Q: The target is a DUF4864 domain-containing protein from Alphaproteobacteria, possibly just one domain of it.

Target sequence: MKYILLITISLFFLKNDKALSNVLPNDIFSSVEVIELQMNSLQTNSKVNNAGIYQCWLFAHPENKKYTGPFSNFKRMIADTSYKVLLNSLKFKTNLISKNKKIAKYSVDIDAYDNKRYNLTWVLEKATLDQNCKNCWMTTSVTQPQFIGLLN

Starting binder, the first template: SNEEIEFYVRISRKIFAHYLKDPAQVDRLVARIRSAMERGESVLVKGKGKNAAGQPFEITIAVIKVD

Predicted structure:
Amino acid sequence: MKYILLITISLFFLKNDKALSNVLPNDIFSSVEVIELQMNSLQTNSKVNNAGIYQCWLFAHPENKKYTGPFSNFKRMIADTSYKVLLNSLKFKTNLISKNKKIAKYSVDIDAYDNKRYNLTWVLEKATLDQNCKNCWMTTSVTQPQFIGLLN
Amino acid sequence: SNEEIEFYVRISRKIFAHYLKDPAQVDRLVARIRSAMERGESVLVKGKGKNAAGQPFEITIAVIKVD
Repeated sequence: MKYILLITISLFFLKNDKALSNVLPNDIFSSVEVIELQMNSLQTNSKVNNAGIYQCWLFAHPENKKYTGPFSNFKRMIADTSYKVLLNSLKFKTNLISKNKKIAKYSVDIDAYDNKRYNLTWVLEKATLDQNCKNCWMTTSVTQPQFIGLLN
Repeated sequence: SNEEIEFYVRISRKIFAHYLKDPAQVDRLVARIRSAMERGESVLVKGKGKNAAGQPFEITIAVIKVD
């Protein structure tokens, strides 16, 4: 079963119809929770609007966005390369490799829709200069998926 | 799965706790999310709080089922 998480905040006295929005970076999220947010959004991505890819991109570290932006380029990188195995994946599992105050690395195993299993390394760093979120874990890099076996 | 439910409950709790500063309300809102997810249903929950300036606000979390 797959879900999308959406949030809105509104002031009562305005009584406006606010559209639901994405989850934004926040220092309340741990490094592994950022991976989980990104992976859950990719698992539920719709080809019609690519909202899952956009949710994933919101947690990309500013240093990553220098190379992968704008969002249209990031979307093509995910959808048109080996990274497409992340889309609509069946299951994922994270395993910590290393973590300190500023950098975290995880091994991520993915059961993809094509009945193959892949491994990626996810690297996250604290964003210190982001106007929207100081000291938030954000993803700096994800290695290309490595085939590691068939499901079953 | 139970792992998916626990994840969304944990994330929703962190978000509500961050904004609402009202543990009893947070517990009730998160319980509604858990219950809906256990039934395989979408849910929209609204919490009410006040910001630092004393202005009332509402925060909404929606957990939307995708098939």

A: All structures and binding effects discussed here come from computation rather than measurement.

Q: Is the binder with Glu4→Gln/Phe7→Met/Gly40→Arg/Phe57→Tyr a predicted downgrade from the template?

A: Yes, a large one. In the template, binder Phe7 lies against the target's helical Glu36, Leu37 and Asn40, and binder Phe57 against target Leu11. The variant has no reliable placement, so its contacts cannot explain the loss.

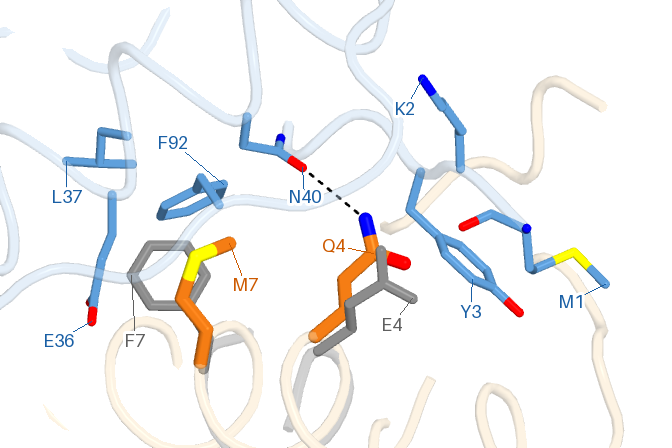
Phe7→Met and Glu4→Gln near target Tyr3, Glu36, Leu37 and Asn40, with old side chains gray, new ones orange and target residues blue. In every panel, a dashed line is a polar contact in that particular model; a bond that most other predictions lack is treated as absent in the text.

Q: Suppose Glu4→Gln/Ile11→Leu/Glu58→Gln/Ile59→Val is present. Do the models show a poorer binder?

A: No, a better one, which becomes the template. Glu4, in the binder's first helix, only grazes the target, whereas Gln4 hydrogen-bonds to target Asn40 and the Tyr3 backbone. An amide can donate hydrogen bonds that a carboxylate cannot, which may contribute. Binder Leu11, Gln58 and Val59 each give up a contact but still reach target Phe29, Ser10 and Ile9, respectively.

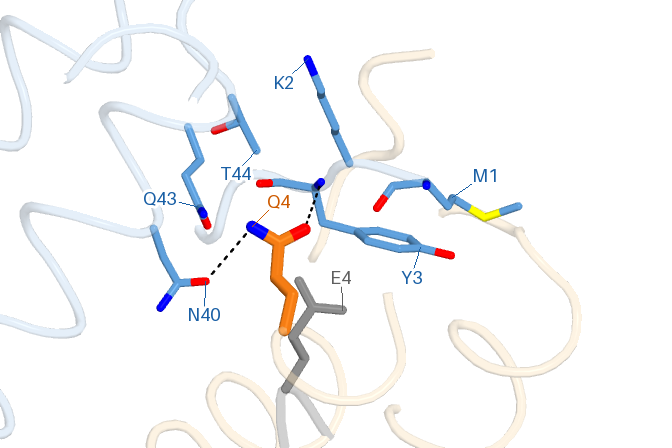
Glu4→Gln near target Tyr3 and Asn40.

Q: Compare Gly40→Leu/Ile61→Arg/Val63→Leu with the template. Which is predicted to bind more tightly?

A: The template, by far. Ile61 and Val63, on the binder's second strand, both pack against target Leu5. The variant sits differently, with no mutated residue in lasting contact. A charged arginine probably suits this nonpolar surface poorly.

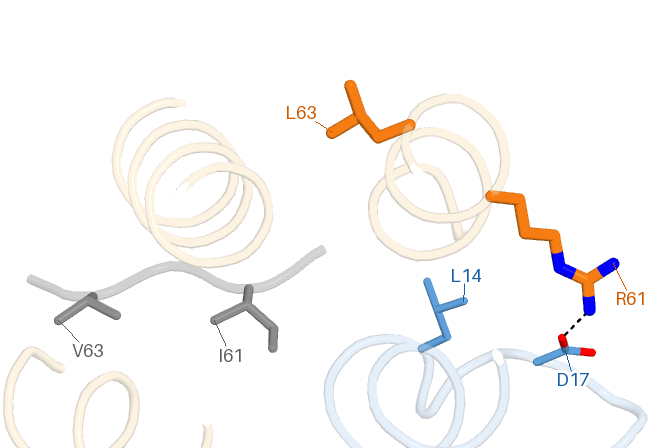
Ile61→Arg and Val63→Leu with target Leu14 and Asp17, the two binders superimposed.

Q: How does Val9→Thr/Tyr19→Gln/Lys48→Asp/Thr60→Ala rank against the template in predicted binding?

A: Above it, and all four mutations carry forward. Binder Gln19 still touches target Ile9 but lacks tyrosine's hydrogen bond to target Asn26. Binder Ala60 keeps its backbone bond to target Thr8 and lets go of target Leu20. Positions 9 and 48 make no lasting contact, so the interface leaves the gain unexplained.

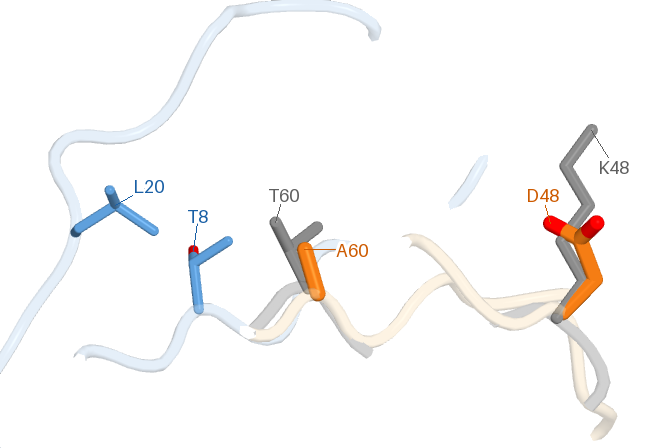
Thr60→Ala and Lys48→Asp with target Thr8 and Leu20.

Q: True or false: Gln4→Glu/His18→Gln/Val63→Phe is expected to outperform the template.

A: False, it is expected to fall far short. Binder Glu4 loses both of glutamine's hydrogen bonds. On the strand, bulky Phe63 meets target Ile7 in place of Tyr3 and Leu5, suggesting a disturbed fit. A new hydrogen bond from binder Gln18 to target Asn26 does not appear to compensate.

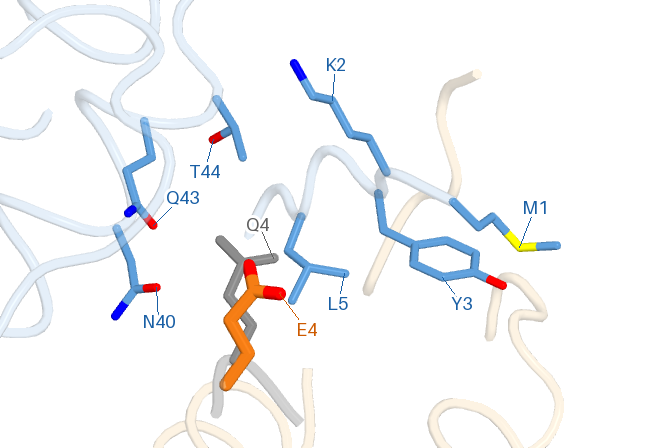
Gln4→Glu near target Tyr3, Leu5 and Asn40.

Q: If Gln4→Arg/Tyr8→Phe/Arg10→Lys/Val59→Ile goes into the template, is the modelled complex more or less stable?

A: Much less stable. Binder Arg4 hydrogen-bonds to target Met1, Asn40 and Gln43, Lys10 preserves the salt bridges to target Glu33 and Glu36, and Ile59 adds target Ile7. However, neither Arg4 nor Phe8 retains its predecessor's bond to the target's Tyr3 backbone, which may matter more than the additions.

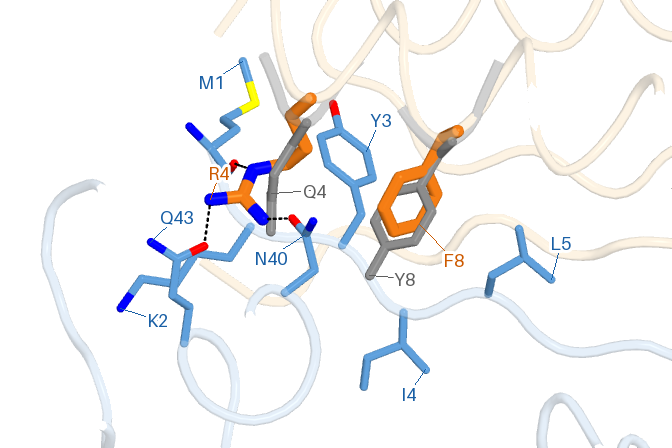
Gln4→Arg and Tyr8→Phe near target Met1, Tyr3, Asn40 and Gln43.

Q: Should Arg10→Gln/Ser12→Gln/Pro56→Ser/Val66→Ile count as a predicted downgrade?

A: Yes, a steep one. Neutral Gln10 on the binder forfeits the salt bridges to target Glu33 and Glu36. Binder Pro56 and Val66 pair with target Phe12 and Lys2 at opposite ends of the shared strand, and both pairings vanish as the binder shifts. Which mutation triggers the shift is unclear.

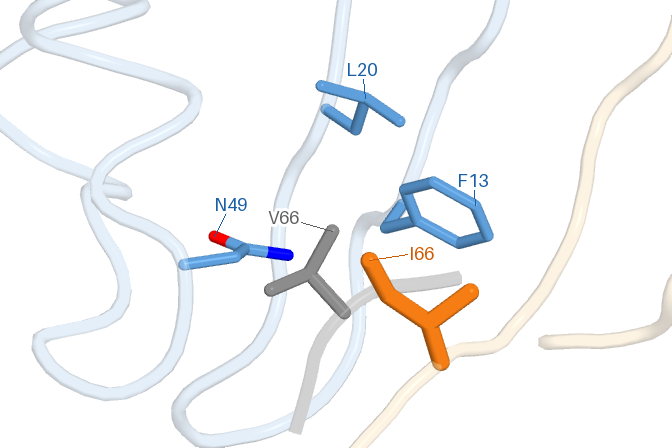
Val66→Ile with target Phe13, Leu20 and Asn49, the two binders superimposed.

Q: Suppose the template gains Tyr8→Phe/Leu11→Met/Phe57→Tyr/Gln58→Val. Is it expected to bind more poorly?

A: Yes, more poorly. Binder Met11 adds contact with target Glu33, Tyr57 adds target Ile9, and Val58 keeps its backbone pairing. But Phe8 lacks the hydroxyl that bonds to the target's Tyr3 backbone, and binder Gln4 and Met37 lose their bonds to Tyr3 too. That hydroxyl may help organize the cluster.

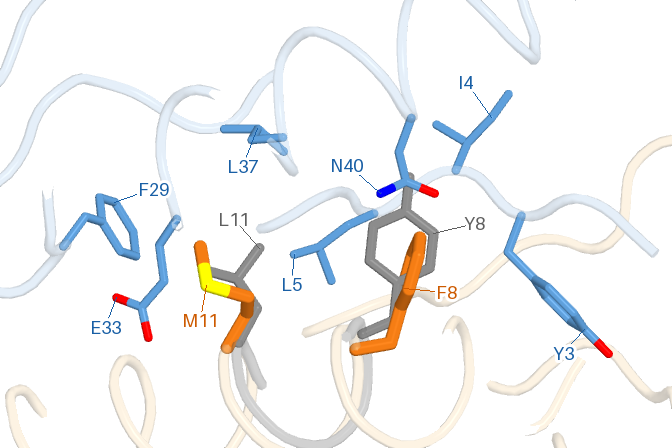
Tyr8→Phe and Leu11→Met near target Tyr3, Leu5, Phe29 and Glu33.

Q: Which has the tighter computed binding, Val59→Thr/Ile61→Phe/Ala62→Met/Ile64→Ala or the template?

A: The template, by a wide margin. The original residues, all on the binder's second strand, cover target Ile4, Leu5, Ile7, Ile9 and Leu20. The variant shifts, losing this packing and the backbone bonds to target Ile4 and Leu6. The strand seems sensitive to side-chain size and polarity.

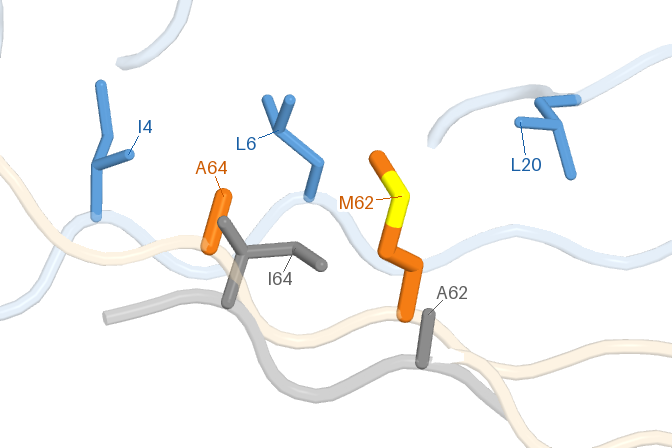
Ala62→Met and Ile64→Ala with target Ile4, Leu6 and Leu20.

Q: Where do the predictions place Gln4→Glu/Met37→Leu/Ile64→Asp/Lys65→Arg relative to the template?

A: Below it. Binder Glu4 again loses its hydrogen bonds, and Leu37, in the second helix, touches target Tyr3 without the former backbone bond. Binder Asp64 stays paired with target Ile4 but no longer packs against it, as might be expected of a short, charged side chain. Binder Arg65 gains contact with target Tyr3.

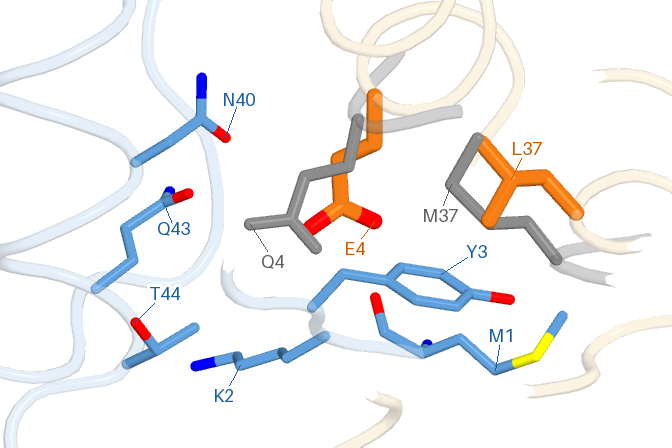
Gln4→Glu and Met37→Leu near target Tyr3 and Asn40.

Q: True or false: Gln4→Leu/Gln55→Tyr/Phe57→Leu beats the template in predicted binding.

A: False, it underperforms. Binder Leu4 rests against target Tyr3 and Asn40, but its hydrocarbon side chain cannot hydrogen-bond to them, a plausible cost. On the binder's strand, Tyr55 gains packing with target Phe13, and Leu57 still meets target Leu11.

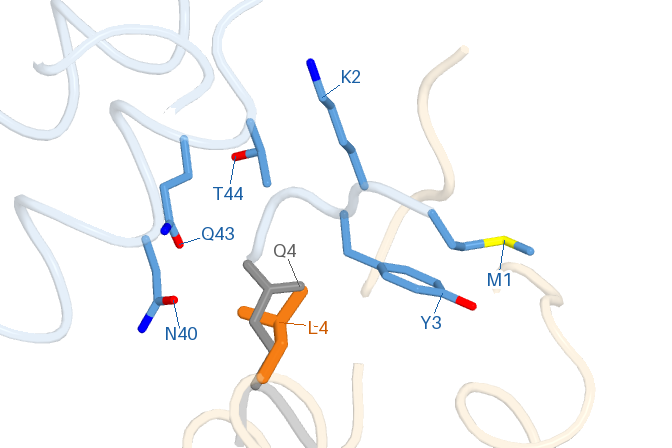
Gln4→Leu near target Tyr3 and Asn40.

Q: With Tyr8→Phe/Phe57→Met/Ala60→Val/Ala62→Leu, is the computed complex more or less stable?

A: Far less stable. Binder Val60 and Leu62 add packing along the target's strand, yet Met57 only brushes target Leu11, which phenylalanine covers. Binder Phe8 again drops the bond to the target's Tyr3 backbone, as does Gln4. Extra nonpolar contact apparently cannot offset these losses.

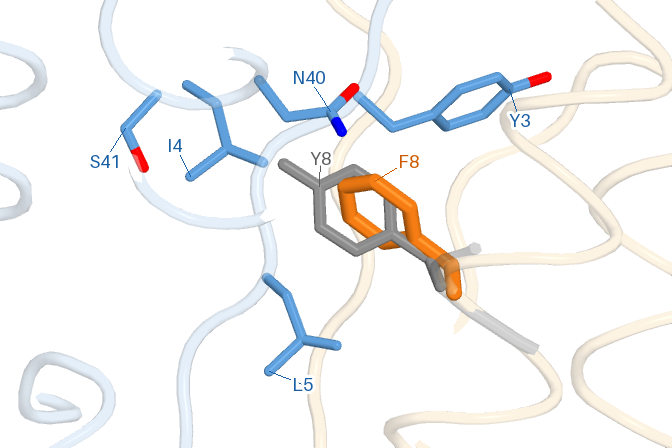
Tyr8→Phe near target Tyr3, Leu5 and Asn40.

Q: Do the predictions make Lys14→Gln/Ala60→Asp/Ala62→Lys/Ile64→Met a downgrade from the template?

A: Yes, a severe one, with no dependable bound structure. Glutamine cannot reproduce binder Lys14's salt bridge to target Glu33. Asp60 and Lys62 also bring charges to the binder strand where it runs beside target Leu6, Thr8 and Leu20. Either could hurt, though neither is tested alone.

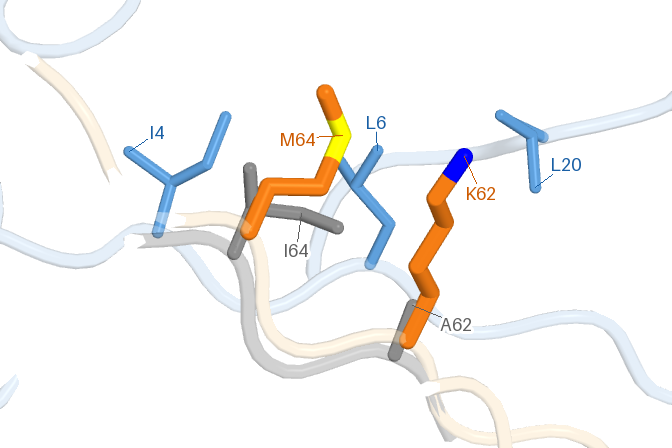
Ile64→Met and Ala62→Lys with target Ile4, Leu6 and Leu20.

Q: Suppose Phe7→Met/Met37→Gln/Ile61→Val/Val66→Met goes in. Is a poorer binder predicted?

A: Yes, a much poorer one, whose position is uncertain. In the template, binder Phe7 lies on the target's helix, while Met37, Ile61 and Val66 hold its strand from Lys2 to Ile7. Both variants with Met7 lack a clear placement, hinting that the ring matters, although they carry other mutations.

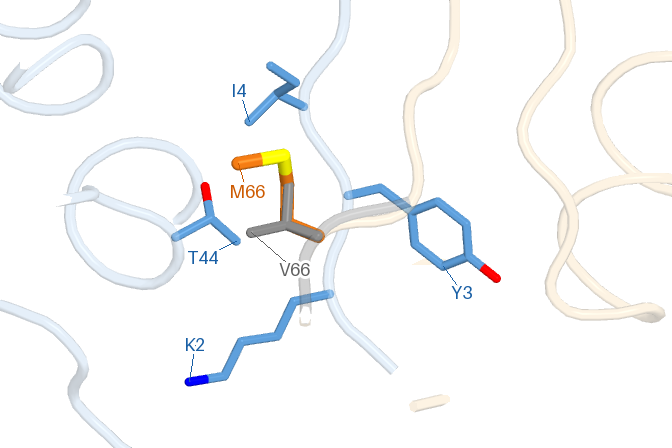
Val66→Met near target Lys2, Tyr3 and Ile4, with the variant overlaid on the template.

Q: Between Gln4→Asn/Tyr8→Ser/Gln19→Arg/Gly40→Arg and the template, which is modelled as the tighter binder?

A: The template, by a long way. Binder Asn4 and Ser8 remain polar but may be too short to reach the target's Tyr3 backbone, and serine has no ring to cover target Leu5. With no trustworthy bound structure, this remains inference, and the two arginines could also contribute.

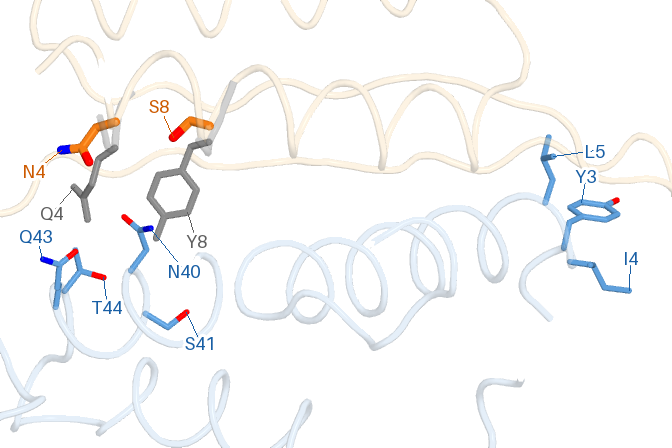
Gln4→Asn and Tyr8→Ser near target Tyr3, Leu5 and Asn40.

Q: How does Ser12→His/Ile15→Val/Gln55→Asn/Phe57→Leu rank in computed binding?

A: Far below the template, again without a credible placement. Binder Ile15 and Phe57 pack against target Phe29 and Leu11, and both shrink here. Binder Ser12 only skims target Leu5, so histidine might crowd that spot. No contacts are available to separate these possibilities.

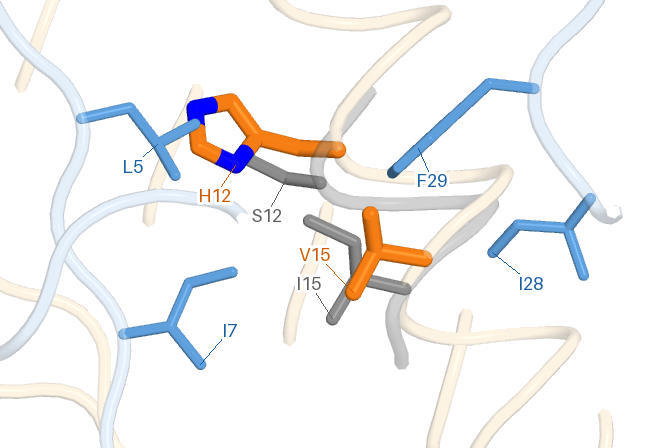
Ile15→Val and Ser12→His near target Leu5, Ile7 and Phe29, with the variant overlaid on the template.

Q: True or false: the models favor Glu3→Leu/Gln4→Ala/Ile61→Val over the template.

A: False, they put it far behind. Binder Ala4 loses the hydrogen bonds to target Tyr3 and Asn40, and the shorter Val61 keeps target Leu5 but no longer reaches Ile7. Both probably cost more than the mutation at binder position 3, which has no lasting contact either way.

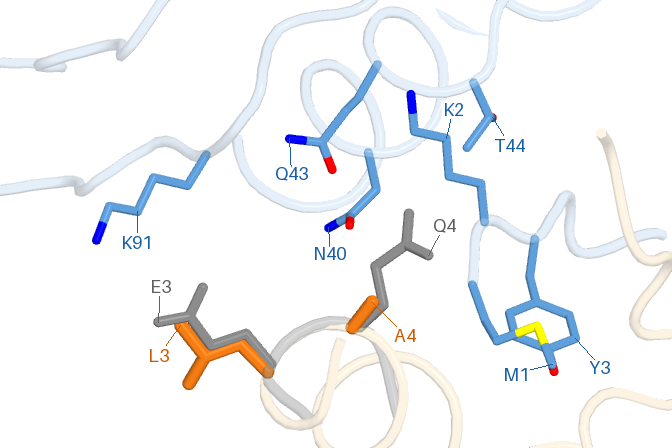
Gln4→Ala and Glu3→Leu with target Tyr3 and Asn40.

Q: If Glu6→Asp/Phe16→Leu/Ala53→Lys goes into the template, is the predicted complex more or less stable?

A: More stable, so this becomes the template. Binder positions 6 and 16 lie in the first helix and 53 in a loop, and none holds a contact with the target before or after. The contacts offer no explanation, though an effect on the binder's own fold is possible.

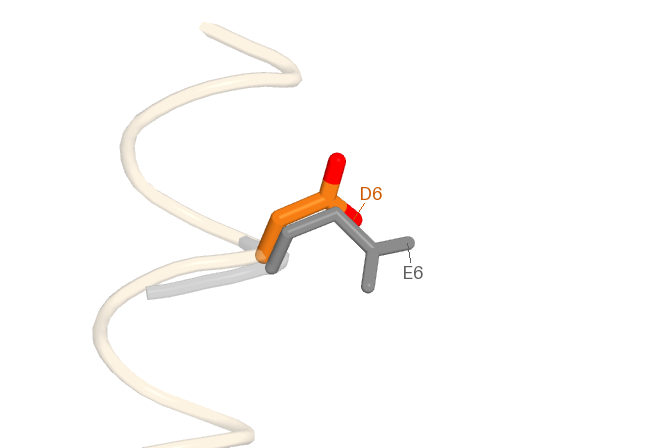
Glu6→Asp, with no target residue near enough to be drawn.

Q: Which design is best overall?

A: That last one, predicted to bind far better than the start, with a confidently modelled interface. It combines Glu4→Gln/Ile11→Leu/Glu58→Gln/Ile59→Val, Val9→Thr/Tyr19→Gln/Lys48→Asp/Thr60→Ala and Glu6→Asp/Phe16→Leu/Ala53→Lys.

Its sequence: SNEQIDFYTRLSRKILAHQLKDPAQVDRLVARIRSAMERGESVLVKGDGKNAKGQPFQVAIAVIKVD

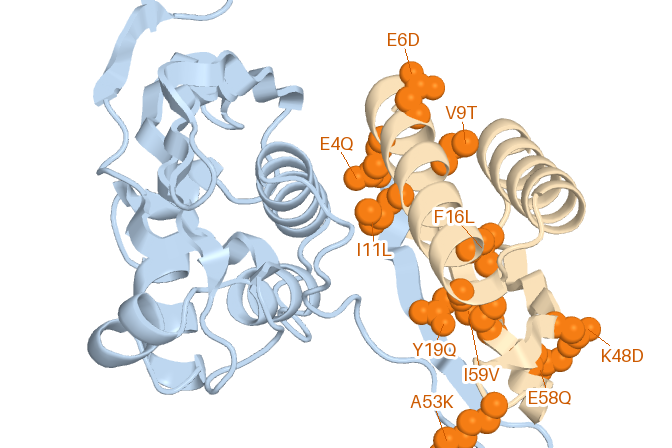
The final complex, with the target pale blue, the binder pale orange and side chains that differ from the start as orange spheres.

Q: What does this target want from a binder?

A: The predictions favor a strand, binder residues 56 to 66, pairing backbone to backbone with target residues 2 to 12. They favor nonpolar side chains of fitting size along it: Phe57, Val59, Ile61, Val63, Ile64 and Val66, with small alanines at 60 and 62.

On the binder's first helix, they favor Gln4 and Tyr8 hydrogen-bonding to the target's Tyr3 backbone, with Met37 from the second helix alongside. Binder Phe7 supplies a ring for the target's helix, and Leu11 and Ile15 cover target Phe29. Positive Arg10 and Lys14 complement target Glu36 and Glu33.

The predictions disfavor replacing the amide side chain of Gln4, removing Tyr8's hydroxyl, and adding charge or bulk at binder positions 60 to 64. Because every trial combines mutations, these preferences are inferred from patterns rather than isolated effects.